Scientist: The target is an anti-sigma factor antagonist from Spartinivicinus: MGQVFRVSEKHSFYLVKLHFDLDYKTSSPLMLRLNRLLADLNKDLVIDLSTVSYIDSAGLRVLLCLCKLVRGQGRQAFLMGLNSQPYGLIKLTKMAQHFHLIESVEQYYDICSALR

The starting design is a 92-residue minibinder: DEEEELRDLFLQEVRHRSRQIDPDEEIDEEEYRRIVADVAYDLVEIIEELAEEDEDGDEEEIEERLELAERFRSIGQEVYGEEVLERRRRRR

Folding the sequences together gives this model.
Amino acid sequence: MGQVFRVSEKHSFYLVKLHFDLDYKTSSPLMLRLNRLLADLNKDLVIDLSTVSYIDSAGLRVLLCLCKLVRGQGRQAFLMGLNSQPYGLIKLTKMAQHFHLIESVEQYYDICSALR
Amino acid sequence: DEEEELRDLFLQEVRHRSRQIDPDEEIDEEEYRRIVADVAYDLVEIIEELAEEDEDGDEEEIEERLELAERFRSIGQEVYGEEVLERRRRRR
Repeated sequence: MGQVFRVSEKHSFYLVKLHFDLDYKTSSPLMLRLNRLLADLNKDLVIDLSTVSYIDSAGLRVLLCLCKLVRGQGRQAFLMGLNSQPYGLIKLTKMAQHFHLIESVEQYYDICSALR
Repeated sequence: DEEEELRDLFLQEVRHRSRQIDPDEEIDEEEYRRIVADVAYDLVEIIEELAEEDEDGDEEEIEERLELAERFRSIGQEVYGEEVLERRRRRR
């Protein structure tokens, strides 16, 4: 059974909100769904992790694959609202530089404004 | 200490996967070894792939990533041995 998540299209980005642990069990079904949904999208990606309390190495791989997919389209990916455990995994595995870490959509707009 | 934090992260994933197989974590020694090896492999693979793909990284940053991967590999080997010893001692 697949996990329910929400994708919202905004003017300049897609917002993906996850509501479940991103782990060995949930990662493959999620990646398959998101690959299909995001393959033809030509906007930045914001992944809202504010209601995700746990990720593991499989979840981290999903996040990295999504970042690569979006970068291949010439766009940027952002991780929003990291809780302590997901943030700890990203820091301890030295992965922070592969993501734009933000706390809110307002920060997304701030970063995009500074780039122009 | 960073080494203890890395070990705790590793063990957290092992326990998490164990609970997904058996909620009471009643898994035999062979399955535990497989889980430990899988966790070590997955962490090492992700870190090593990033070291290979980071064309803008300097040699020091690449070396630091490869050293991190080796630290997780070593933790996997240590955890595998410690779990076996603990179970044997408890059966006496």

How does it sit?

Colleague: Structures and outcomes here are all computed, so every statement about binding rests on prediction, not measurement. The binder's first helix runs from the target's Leu89 and Leu92 to its loop residues Tyr54 and Asp23. The second covers the target's Ser57, Leu60, Arg61, Leu64 and Met95, and the third meets its Thr93, Lys94 and His98.

Scientist: With that as the working design, what about glutamine 12 to methionine, leucine 43 to phenylalanine and glutamate 45 to aspartate?

Colleague: Affinity is expected to stay about the same. Met12 still rests against the target's Tyr54, and Asp45 keeps the salt bridge to its Arg61. Phe43 reaches beyond the target's Ser57 to Leu89 and Thr93, without evident overall gain.

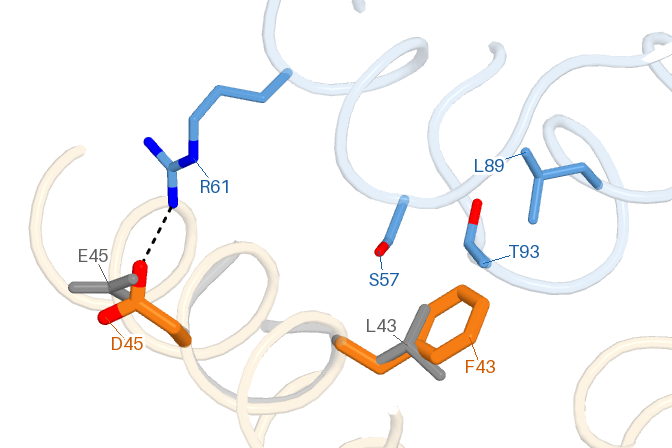
Leucine 43 to phenylalanine and glutamate 45 to aspartate, with old side chains gray, new ones orange and the target's Ser57, Arg61, Leu89 and Thr93 blue. Each close-up shows one of several predicted models, with close polar atoms joined by dashes; some don't hold up in repeat predictions, and the text doesn't count them.

Scientist: Tyrosine 41 to glutamate, with aspartate 54 to alanine?

Colleague: Little change in affinity is expected. Neither binder position, in the second helix and a loop respectively, touches the target consistently before or after.

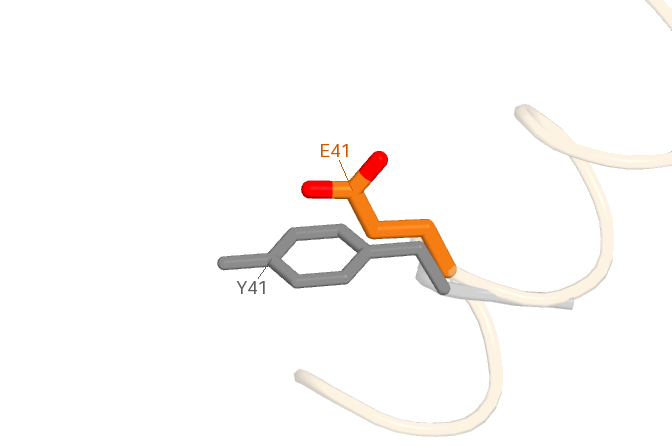
Tyrosine 41 to glutamate, with no target residue near enough to draw.

Scientist: How about glutamine 20 to arginine, glutamate 45 to serine and isoleucine 46 to methionine?

Colleague: Predicted affinity holds roughly steady. Arg20 gives up glutamine's contacts with the target's Asp23 and Lys25, and Ser45 trades the Arg61 salt bridge for a hydrogen bond. Met46 spreads further, to the target's Ser57 and Thr93, perhaps compensating.

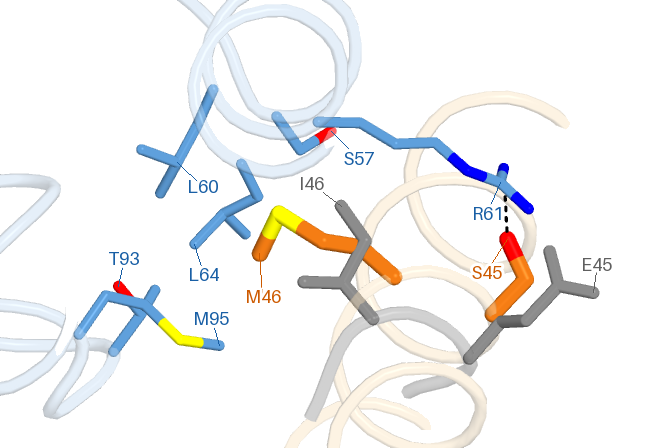
Isoleucine 46 to methionine and glutamate 45 to serine, near the target's Leu60, Arg61, Leu64 and Met95.

Scientist: Glutamine 20 to phenylalanine, aspartate 42 to glutamate and leucine 43 to asparagine?

Colleague: This variant is expected to reduce affinity sharply. Phe20 lies against the target's Tyr24 and Lys25 but cannot hydrogen-bond to Asp23. Glu42 gains a hydrogen bond to the target's Ser57, while Asn43 only grazes that serine. Losing leucine's nonpolar cover may be the cost.

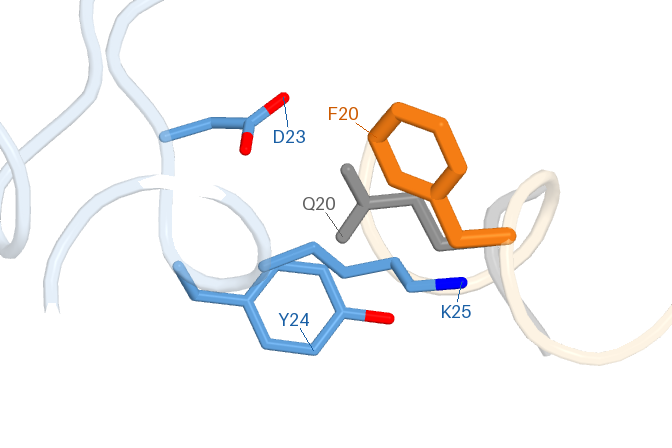
Glutamine 20 to phenylalanine, beside the target's Asp23, Tyr24 and Lys25.

Scientist: And glutamine 20 to asparagine with leucine 43 to glutamate?

Colleague: Again, a large drop in affinity is expected. The shorter Asn20 hardly reaches the target's loop. Glu43 hydrogen-bonds to the target's Ser57, but placing a charge where leucine sat may cost more than that bond repays.

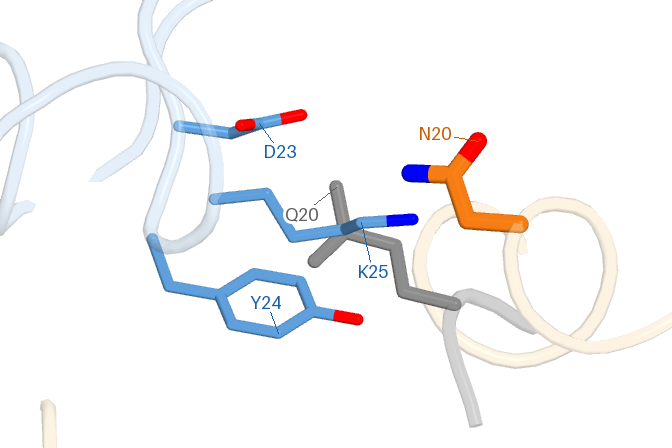
Glutamine 20 to asparagine, near the target's Asp23, Tyr24 and Lys25.

Scientist: What of leucine 6 to glutamine, glutamine 12 to glutamate and isoleucine 46 to methionine?

Colleague: Expected affinity hardly moves. Gln6 stays against the target's Leu92 and hydrogen-bonds to its backbone, and Met46 adds contact with the target's Thr93. Meanwhile, Glu12 largely loses the target's Tyr54.

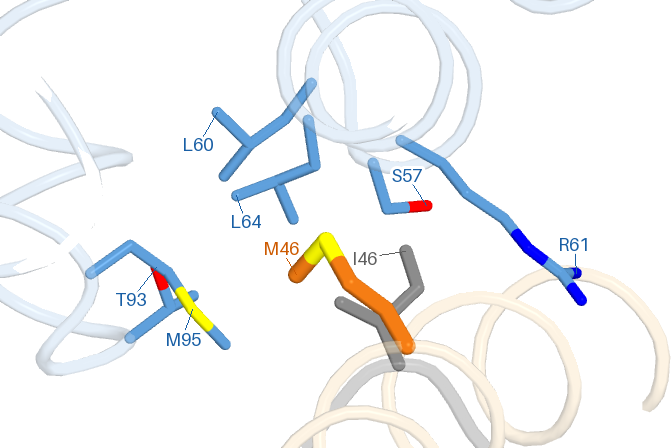
Isoleucine 46 to methionine, among the target's Leu60, Arg61, Leu64, Thr93 and Met95.

Scientist: Glutamine 20 to leucine, with leucine 43 to phenylalanine?

Colleague: The pair is expected to leave affinity essentially unchanged. Leu20 loses the hydrogen bond to the target's Asp23, so that bond looks dispensable, and Phe43 again reaches the target's Leu89 and Thr93. This strengthens the suspicion that polar residues at binder position 43 explain the earlier drops.

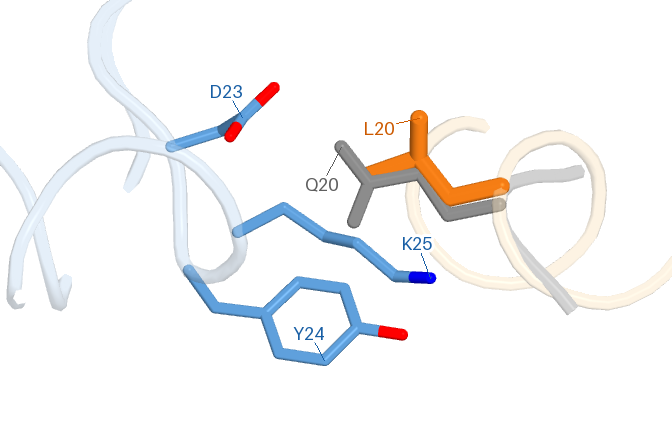
Glutamine 20 to leucine, alongside the target's Asp23, Tyr24 and Lys25.

Scientist: Histidine 16 to tyrosine and leucine 68 to serine?

Colleague: Together they are expected to reduce affinity greatly. Tyr16 preserves histidine's contacts with the target's Asp23 and Tyr54, whereas little Ser68 abandons most of leucine's packing against its Thr93 and Lys94. That plausibly loosens the third helix, though tyrosine may share the blame.

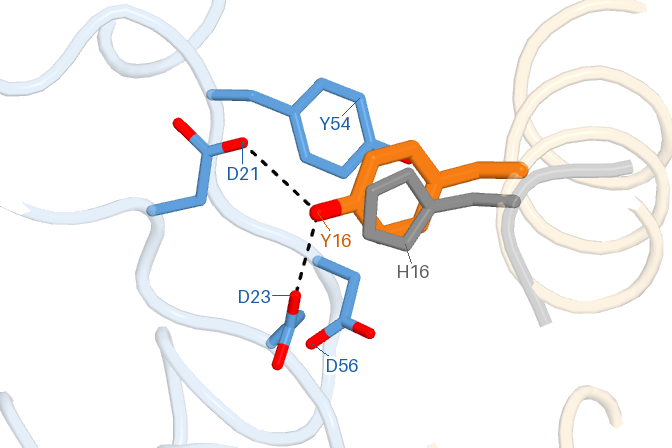
Histidine 16 to tyrosine, near the target's Asp21, Asp23, Tyr54 and Asp56.

Scientist: What about leucine 9 to tyrosine, histidine 16 to arginine and glutamate 53 to glutamine?

Colleague: Much weaker binding is predicted. Tyr9 still meets the target's Leu89 and Leu92, but neighboring contacts disappear, possibly through crowding. Arg16 switches from the target's Asp23 to a salt bridge with Asp21, and neutral Gln53 forfeits the bridge to its Lys68.

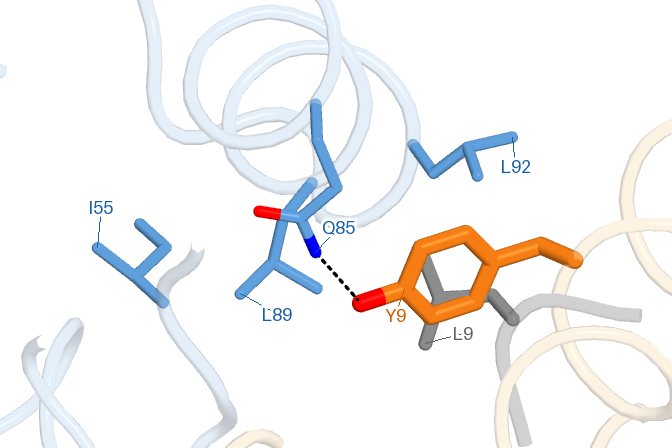
Leucine 9 to tyrosine, by the target's Ile55, Gln85, Leu89 and Leu92.

Scientist: Glutamate 2 to histidine, glutamate 13 to lysine and leucine 50 to glutamine?

Colleague: These are expected to reduce affinity severely, and the binder's placement becomes too uncertain to read new contacts. The original residues supply a salt bridge to the target's Lys94, hydrogen bonds to its Ser57 and nonpolar contact around its Met95, respectively. Any of these could matter, although Glu13 sits near the target's like-charged Asp56.

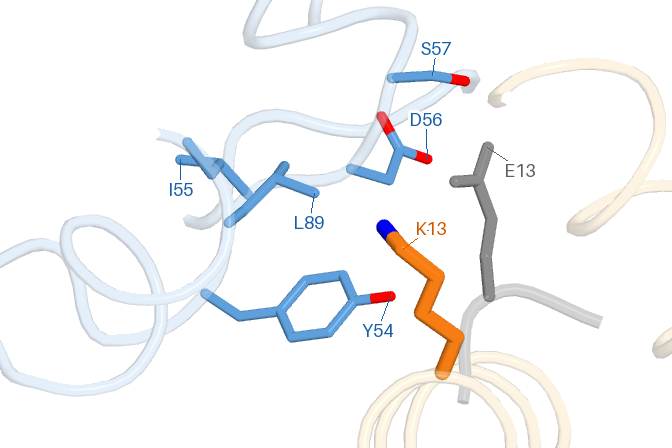
Glutamate 13 to lysine, with the target's Tyr54, Asp56 and Ser57.

Scientist: Leucine 6 to isoleucine, histidine 16 to tyrosine and leucine 50 to histidine?

Colleague: Expected affinity falls. Ile6 loses the target's Leu92, while Tyr16 adds a hydrogen bond to its Asp21. His50 retains leucine's partners, but its polar ring may suit the target's Leu64 and Met95 less well.

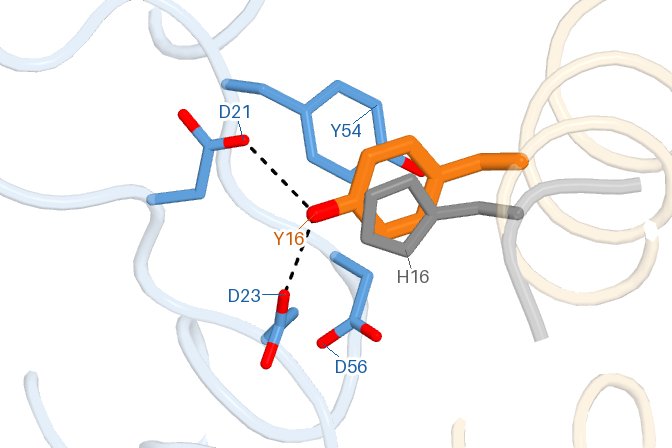
Histidine 16 to tyrosine, with the target's Asp21, Asp23 and Tyr54.

Scientist: And histidine 16 to tyrosine with arginine 17 to lysine?

Colleague: This too is expected to reduce affinity. Tyr16 keeps histidine's partners, and Lys17 leaves the target's Tyr24 for a salt bridge with Asp56. The binder's Glu13 loses its hydrogen bond to the target's Ser57 backbone, hinting at a disturbed fit.

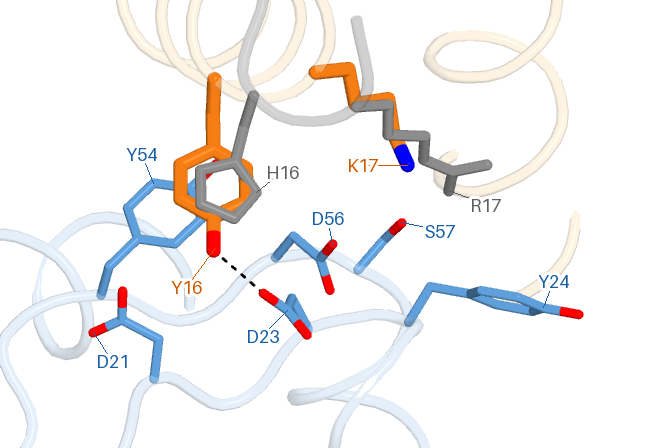
Histidine 16 to tyrosine and arginine 17 to lysine, near the target's Asp23, Tyr24, Tyr54 and Asp56.

Scientist: Glutamate 5 to glutamine, with isoleucine 46 to alanine?

Colleague: The prediction is reduced affinity. Gln5 maintains contact with the target's Leu92, but Ala46 touches only its Arg61, leaving Leu60, Leu64 and Met95. That lost hydrophobic packing is the likelier cause.

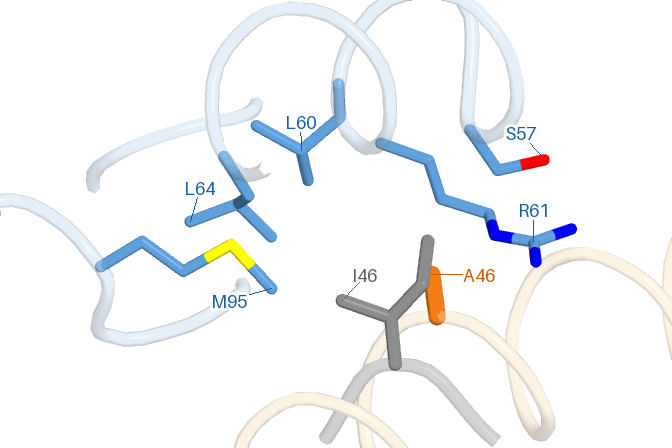
Isoleucine 46 to alanine, facing the target's Leu60, Arg61, Leu64 and Met95.

Scientist: How about leucine 6 to glutamine, aspartate 42 to asparagine and arginine 65 to tyrosine?

Colleague: This variant is expected to enhance affinity and becomes the working design. Gln6 stays on the target's Leu92, and Asn42 hydrogen-bonds to Ser57, which aspartate only brushes. Tyr65 gives up arginine's bond to the target's Lys94 backbone, instead leaning on that residue and hydrogen-bonding to Gln97 and His98. Removing a positive charge beside lysine may help, but no substitution earns the credit alone.

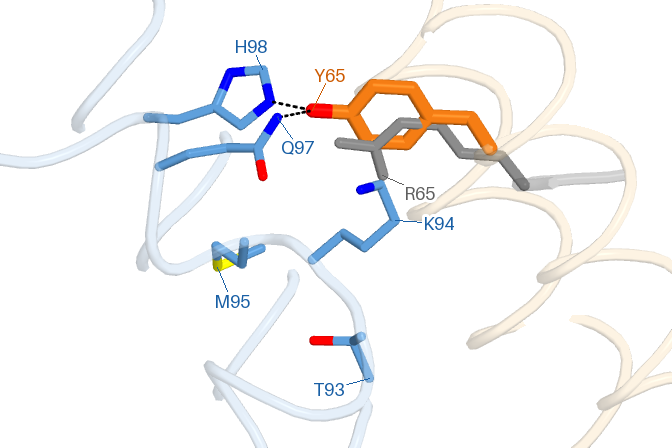
Arginine 65 to tyrosine, beside the target's Lys94, Gln97 and His98.

Scientist: On that background, leucine 9 to alanine and tyrosine 41 to glutamate?

Colleague: Enhanced affinity is expected, so both join the working design. Ala9 nearly loses contact with the target's Leu89 and Leu92, and position 41 remains without a steady partner. The binder's Ile46 gains the target's Ser57 and its Glu53 reaches Arg71, so it may settle differently, but the contacts don't really explain the gain.

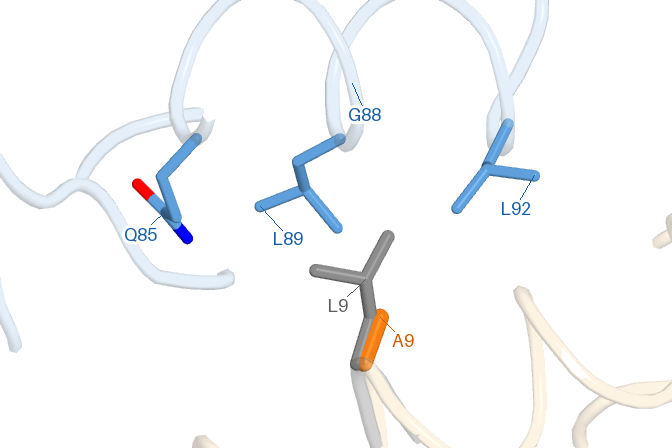
Leucine 9 to alanine, opposite the target's Leu89 and Leu92.

Scientist: Then glutamine 20 to arginine with isoleucine 46 to methionine?

Colleague: Against the working design, they are expected to reduce affinity. Arg20 loses the target's Tyr24 and Lys25, whose positive charge may repel it. Met46 exchanges the target's Ser57 for Leu64 and Met95, while the binder's Glu49 loses Leu64 and Lys68. Both substitutions appear in an earlier neutral variant, so context seems to matter.

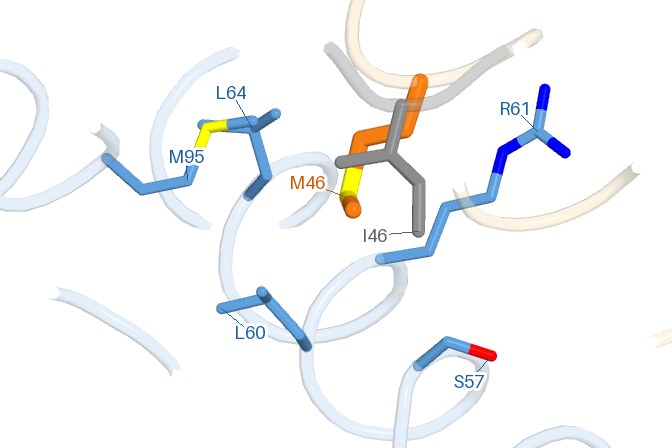
Isoleucine 46 to methionine, with the target's Ser57, Leu60, Arg61, Leu64 and Met95.

Scientist: Which design is best overall?

Colleague: The one carrying Gln6, Ala9, Glu41, Asn42 and Tyr65, expected to enhance affinity greatly over the start, with a confidently modelled interface: DEEEEQRDAFLQEVRHRSRQIDPDEEIDEEEYRRIVADVAENLVEIIEELAEEDEDGDEEEIEEYLELAERFRSIGQEVYGEEVLERRRRRR

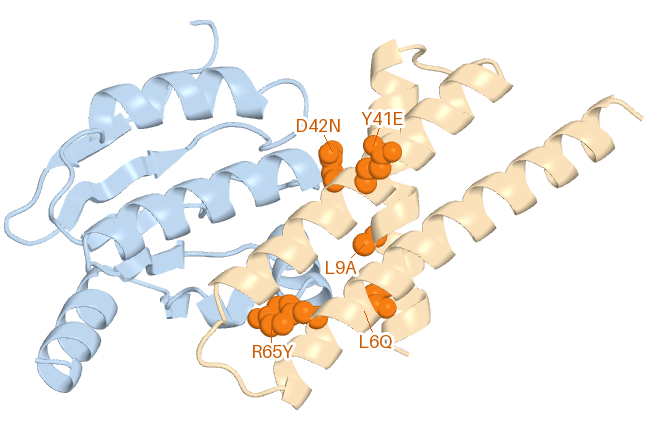
The final complex, with the target pale blue, the binder pale orange and side chains differing from the start as orange spheres.

Scientist: So what does this target want?

Colleague: The predictions favor nonpolar bulk at binder positions 43, 46, 50 and 68, covering the target's Ser57, Leu60, Met95 and Thr93. Around that, they favor the binder's Glu13 and Asn42 hydrogen-bonding to Ser57, His16 against Asp23 and Tyr54, Arg17 against Tyr24, and Tyr65 by Lys94, Gln97 and His98. Glutamates at 45, 49 and 53 complement the target's Arg61, Lys68 and Arg71, and binder position 9 can be small.

Since substitutions come in groups, the warnings are inferences: avoid polar residues at 43, 50 and 68, alanine at 46, tyrosine at 9, and replacing Glu13 or His16.